Substitutions in a minibinder against aminoglycoside 6-adenylyltransferase

The target is an aminoglycoside 6-adenylyltransferase from the Terrabacteria group.

Target sequence: MARRVRRPRALIEVLLDKDGIAPRLPSASDERFWVQKPTAACVDDCANEFFLSCTYVARGLLRDELLFANGVFDEIVRVELRRMLGYLAGARAGFPLNTGKRDKFLLRFLTEGERADLLATYRLDTVEAAWSALHGAMDLFERAVQETCATLAYPCPVYGAPVEGHIETLKRLGR

Starting binder sequence: MEITKEQLERAIELAKEKILESLKSRGLEPSDGLRYREYVVDNQLAVFAYFVNEDGSVDLDKDEPFPGEFIYLEDL

Here is the predicted structure of the unmutated complex.
Amino acid sequence: MARRVRRPRALIEVLLDKDGIAPRLPSASDERFWVQKPTAACVDDCANEFFLSCTYVARGLLRDELLFANGVFDEIVRVELRRMLGYLAGARAGFPLNTGKRDKFLLRFLTEGERADLLATYRLDTVEAAWSALHGAMDLFERAVQETCATLAYPCPVYGAPVEGHIETLKRLGR
Amino acid sequence: MEITKEQLERAIELAKEKILESLKSRGLEPSDGLRYREYVVDNQLAVFAYFVNEDGSVDLDKDEPFPGEFIYLEDL
């Protein structure tokens, strides 16, 4: 059953990338973008920033301030979401993990469902679309942080439910 | 874990202090409309602040987002 090829796996991967879609590996910046194993505090900080920033997005949407809401979403919520997905990918595949500059390889490490859920959050061009993206991002982040913490044997922050409750309060009482 | 009433009250006060410091750093002053909402889930407290109008509705006209704090109760 030892049918494993003695050739290194790196050689096979290089042959499959004949069209040069691999990143430029000699760049001095490549290892700076690799996902390192987070501490439990890093995971908690990421979740804290993500969920609190979701309340800012919700407030902007309730004020009909679409560009403000999009700004917070893209600059904070999305950054933390992709950071957590990077931690998830590394927990699955091993740290450090090369997800590339600007996460260009991240999708390769996600399930088909996770990819679809992440990409759906890029529809922010109406208030209704932004609400859908916000709730989708929160659901995806919650699943990602739960699996990451379970895999790394970390306590899992429970920020999603309180934030959803607060957003619901803002919706109910904001008008 | 077992949380005493005194530990919970202390955690809420700490969260409110942090929220007030955050508001002040943003140039906001507390007003009569300032309200808090607390959630306890497992070993975690979440406290959110918001402002209300005279009719009790949330004042969405404030320029700053409403701050919140998460505190692990076992760290007290």

All structures and binding outcomes described here come from prediction rather than measurement.

1. R26K leaves predicted binding essentially unchanged, and the starting design remains the baseline, the best design so far. Position 26 lies in the binder's first helix, where neither arginine nor lysine makes steady contact with the target. The exchange preserves a long, positively charged side chain, which probably explains the tolerance. Binder F66 gains a backbone hydrogen bond to target Y56, without evident benefit.

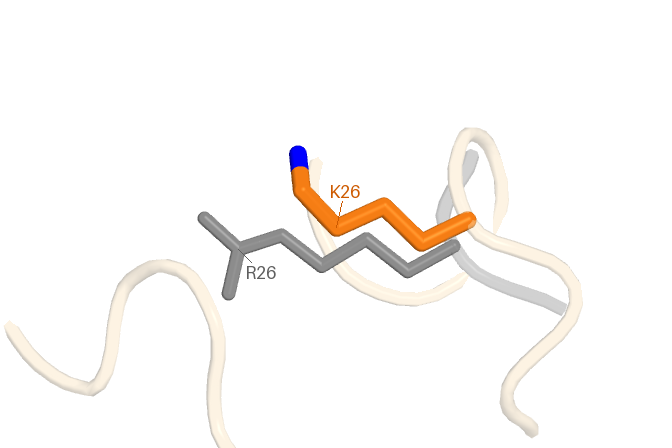
R26K, with the old binder laid onto the new pose, the old side chain in gray and the new in orange; target residues, blue in the close-ups, are too distant to appear. Here and below, any dashes link polar atoms that lie close in one sampled model; only those that persist from model to model count as bonds in the text.

2. With L60I, predicted affinity decreases sharply, and the substitution is dropped. In the baseline, this loop leucine rests against target L62 and G174 while its backbone hydrogen-bonds to target R63. The variant cannot be placed on the target with confidence. Isoleucine is just as large and hydrophobic but branches next to the backbone, so the site appears sensitive to shape.

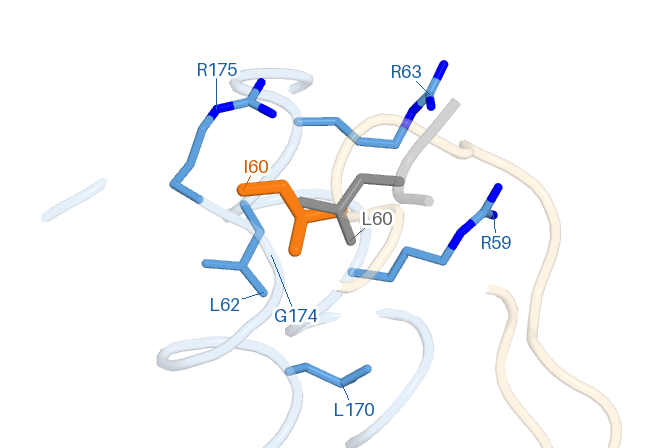
L60I overlaid on the earlier pose, near target R59, L62, R63 and G174.

3. L60V makes predicted binding much weaker and is not kept. No reliable pose emerges. Valine shares the early branching of isoleucine and is shorter, so it may both strain the binder's loop and fall short of target L62 and G174.

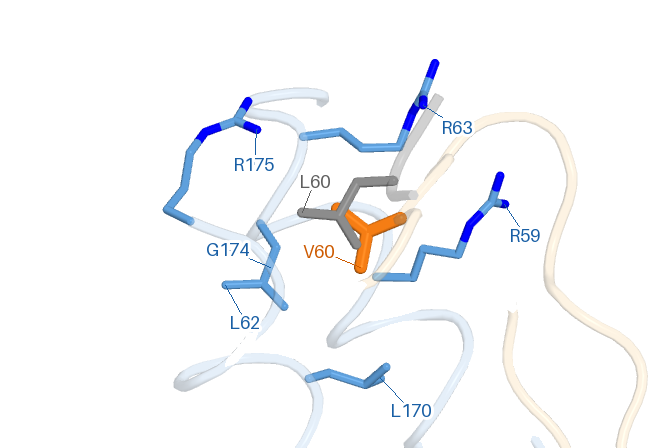
L60V overlaid on the earlier pose, near target L62, R63, G174 and R175.

4. R26Q and F48L together reduce predicted binding, and the baseline stands. Binder F48, on the second strand, normally lies against P162, V163 and H166 of a target helix, whereas R26 has no steady partner. The variant's placement is uncertain. Leucine may cover this patch less fully than a flat ring, but glutamine also removes a charge from the binder's helix, and the effects cannot be separated.

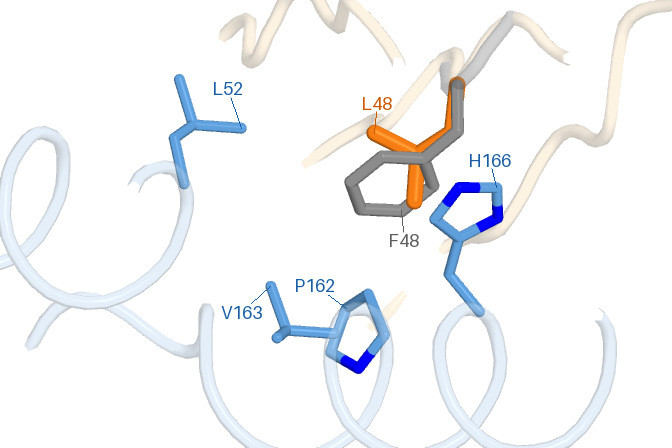
F48L overlaid on the earlier pose, beside target L52, P162, V163 and H166.

5. The pairing of R26M with L60S is predicted to be very harmful and is discarded. The model finds no dependable arrangement for the complex. Small, polar serine would give up the hydrophobic contact of binder L60 with target L62 and G174. This fits the sensitivity already seen at that position, although the methionine in the binder's helix may also contribute.

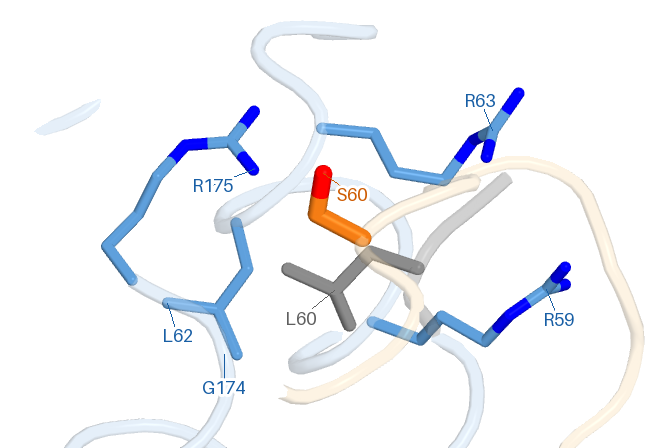
L60S overlaid on the earlier pose, among target R59, L62, R63, G174 and R175.

6. Predicted affinity decreases greatly with V58T, which is not retained. Binder V58, on the third strand, nestles against target L170 and L173 and forms a main-chain hydrogen bond with L173. Threonine has nearly the same shape, yet the variant has no trustworthy pose. The likely cost is a hydroxyl in place of a methyl group, facing leucine side chains that cannot hydrogen-bond to it.

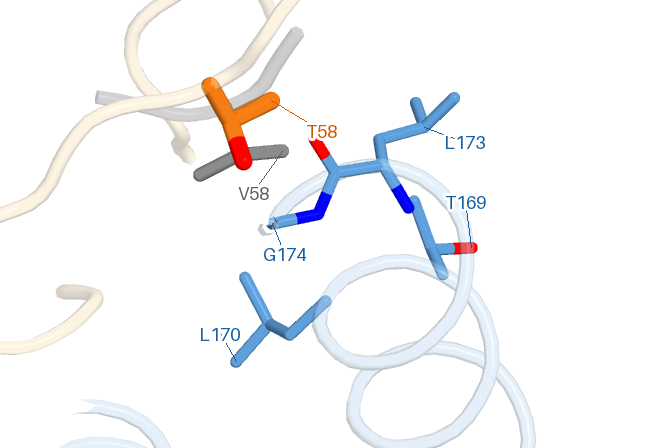
V58T overlaid on the earlier pose, next to target T169, L170, L173 and G174.

7. R26V gives weaker predicted binding, so arginine stays. The variant is not confidently docked, and the contacts do not explain why, since binder R26 has no steady hold on the target. Valine is poorly suited to helices and lacks the charge that lysine preserved, so an indirect effect on the binder's fold or electrostatics is possible.

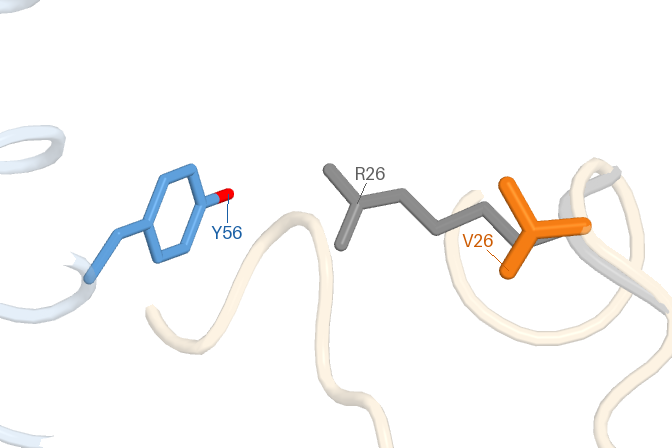
R26V overlaid on the earlier pose, with target Y56.

8. F70V reduces predicted binding and is set aside. From the binder's fourth strand, the phenylalanine ring spans target N48, L52 and Y159, bridging two helices. With valine, the pose becomes uncertain. Valine suits a strand, but it is probably too short to fill the space between these target residues.

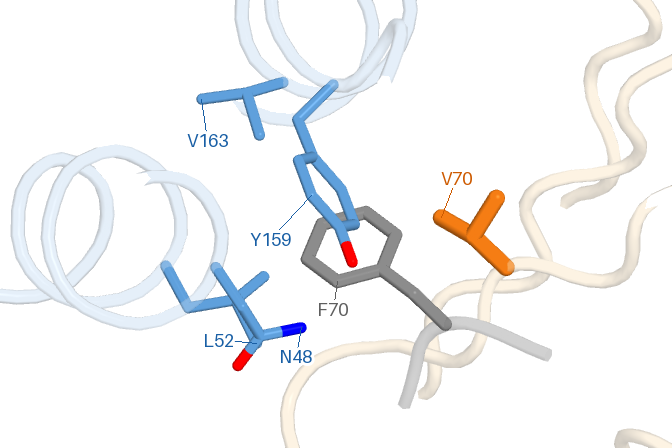
F70V with target N48, L52, Y159 and V163.

9. F48Y is predicted to be harmful, and the baseline is unaltered. Tyrosine retains the ring that meets target P162, V163 and H166, but the variant gives no convincing pose. The added hydroxyl may crowd the site or be buried without a partner, which suggests that an aromatic ring alone is not sufficient at binder position 48.

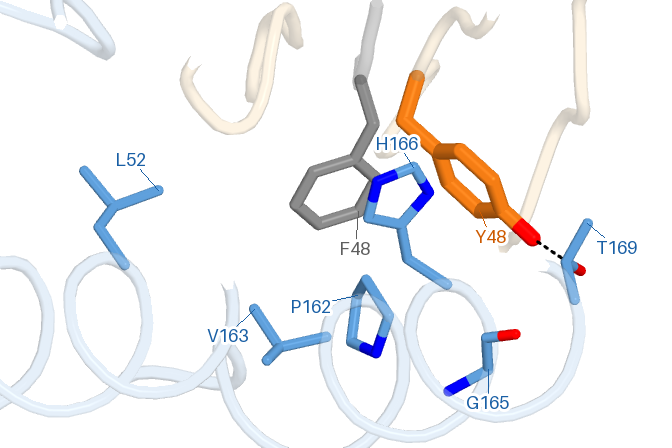
F48Y with target L52, P162, V163, H166 and T169.

10. Predicted affinity decreases with D61G, which is not carried forward. The binder's loop aspartate forms a salt bridge with target R63 and also hydrogen-bonds to it through the backbone. Glycine removes the negative charge and makes the loop more flexible. Either change could account for the lower ranking and the lack of a well-defined pose.

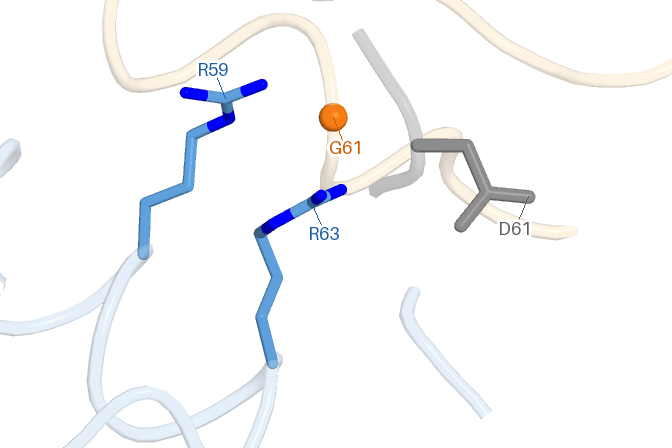
D61G overlaid on the earlier pose, near target R59 and R63.

11. Combining P65F with F70L makes predicted binding weaker, and neither is kept. In the baseline, binder P65 sits in a loop against target Y56, and binder F70 covers target N48, L52 and Y159. The variant's position on the target is unresolved. Losing the ring at position 70 may matter, as it appears to with valine, but replacing a rigid proline with a bulky residue could also disturb the loop.

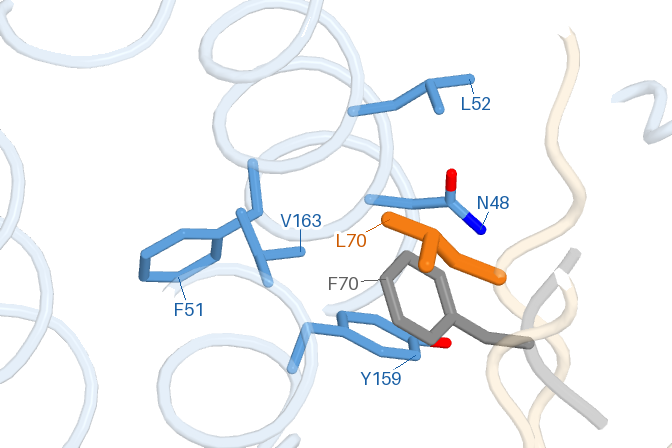
F70L with target N48, F51, L52, Y159 and V163.

12. With D42E and F51Y, predicted binding is improved, and this design becomes the baseline. Binder position 42, in a loop, only grazes target V158 as either acid, and position 51, on the second strand, has no steady target contact with either ring. The differences arise elsewhere. Binder D55 gains a salt bridge to target R175, binder S57 settles against the same arginine, and binder Q44 reaches target P157. Meanwhile, binder Q44, V58 and P65 lose their packing against target Y159, L170 and Y56, respectively. A subtle reseating of the binder may underlie the gain, which cannot be assigned to either substitution alone.

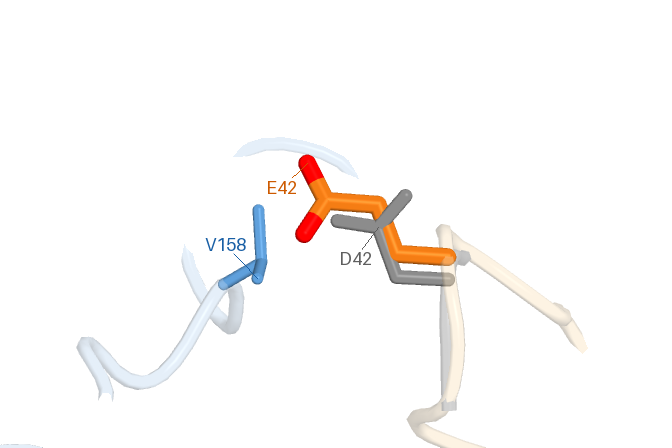
D42E beside target V158.

13. F70Y with Y72W reduces predicted binding relative to the new baseline, and both are dropped. On the binder's fourth strand, tyrosine 70 keeps the contacts with target N48, L52 and Y159. Tryptophan 72 preserves the packing and hydrogen bond with target D44 and extends to target P155, C156 and P157. However, binder L60 loses a backbone hydrogen bond to target R59. The larger rings may shift the binder unfavorably, though neither is tested alone. A broader contact surface evidently need not raise predicted affinity.

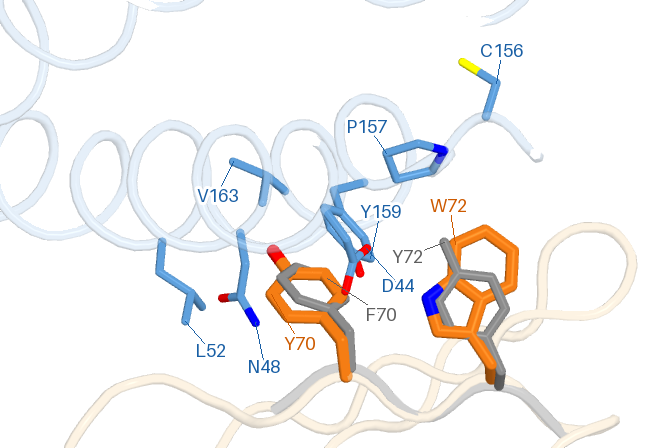
Y72W and F70Y with target D44, N48, L52, C156, P157 and Y159.

14. K62A increases predicted affinity and joins the baseline. This binder loop residue hydrogen-bonds to target R59 through its backbone, which alanine does equally well. Removing a positive charge near target R59 and R63 plausibly eases repulsion. The surrounding loop also rearranges: binder E64 moves its backbone hydrogen bond from target Y56 to R59, and binder F66 comes to lie against target R59 and L170. Binder L60 and P67 give up packing on target R63 and Y56, respectively.

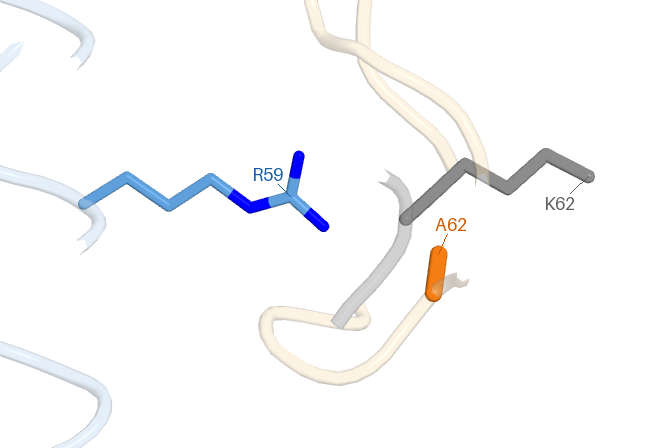
K62A beside target R59.

15. R10K is predicted to be harmless but brings no clear gain, so the baseline keeps arginine. Neither residue engages the target steadily from this position in the binder's first helix. As at position 26, exchanging one long basic side chain for another appears to matter little.

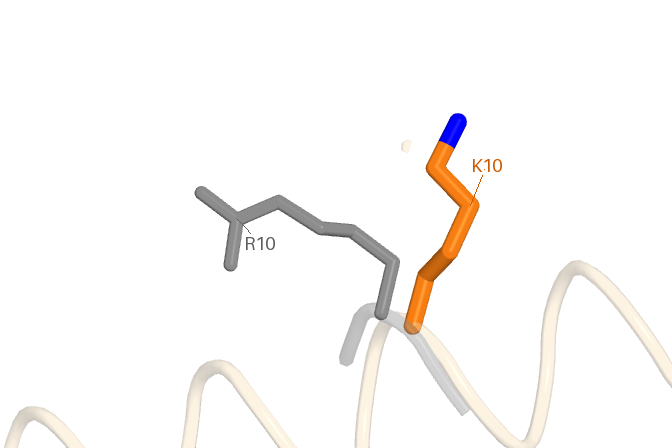
R10K, with no target residue near enough to be drawn.

16. R37Y leaves predicted binding weaker and is not adopted. Binder R37, on the first strand, lies against target T169, close to the like charge of target R172. Tyrosine removes that charge and packs instead on target P162, G165 and H166, while binder Y50 gains contact with target H166 and L170. Binder Y39, however, loses its packing on G165 and its hydrogen bonds to the target backbone at G165 and H166, picking up contact with target A161. The new ring seems to displace its neighbor from a better position.

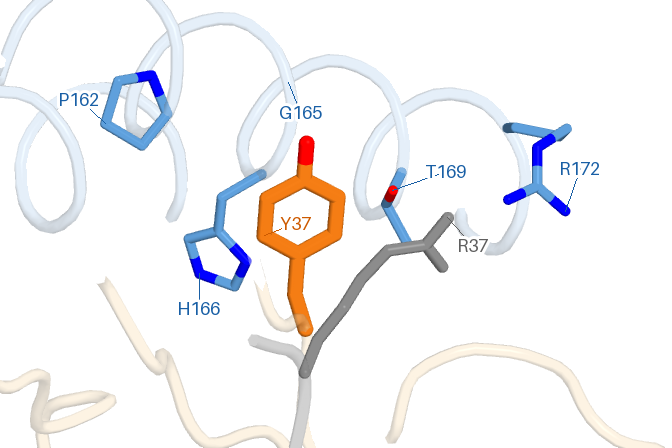
R37Y with target P162, G165, H166, T169 and R172.

17. G33R is predicted to be helpful and is carried forward. Neither glycine nor arginine at this binder loop position touches the target steadily, and the only contact gained is the return of binder P65 to target Y56. Replacing glycine might stiffen the loop, but the contacts offer little explanation for the gain.

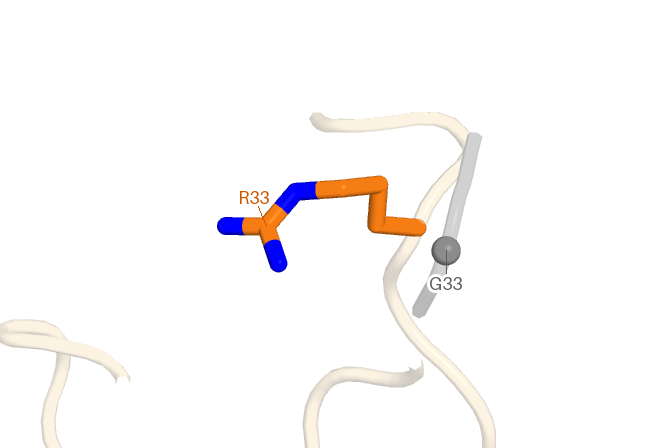
G33R, with no target residue within drawing distance.

The best design overall carries G33R, D42E, F51Y and K62A. Its predicted binding is much stronger than that of the starting design, and its interface is modelled with confidence.

Final binder sequence: MEITKEQLERAIELAKEKILESLKSRGLEPSDRLRYREYVVENQLAVFAYYVNEDGSVDLDADEPFPGEFIYLEDL

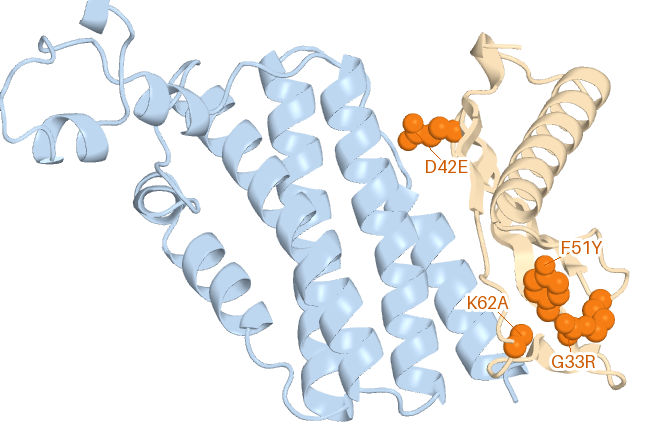
The final complex, with the target in pale blue, the binder in pale orange and the side chains that differ from the start as orange spheres.

The predictions favor a binder with closely fitted hydrophobic side chains along the target's helices. Phenylalanine suits binder position 48, against target L52, P162, V163 and H166, and position 70, against target N48, L52 and Y159. Nonpolar valine suits position 58, beside target L173, and leucine suits position 60, beside target L62 and G174. Binder V41 and A46 add packing around target P162, although neither is varied here.

Polar contacts border this core. The favored design keeps binder R37 on target T169, leaves room for binder Y39 to hydrogen-bond to the target backbone at G165 and H166, and pairs binder Q44 with the backbone of target V158 and binder Y72 with target D44. Near target R59 and R63, the predictions prefer a loop that offers backbone hydrogen bonds, with aspartate over glycine at position 61 and alanine over lysine at 62.

They disfavor early branching at binder position 60, an added hydroxyl at 48 or 58, a small side chain at 70, tyrosine at 37 and enlarging the rings at 70 and 72 together. Positions with little or no target contact also count: valine at 26 lowers predicted affinity, whereas arginine at 33 and the pairing of glutamate 42 with tyrosine 51 raise it.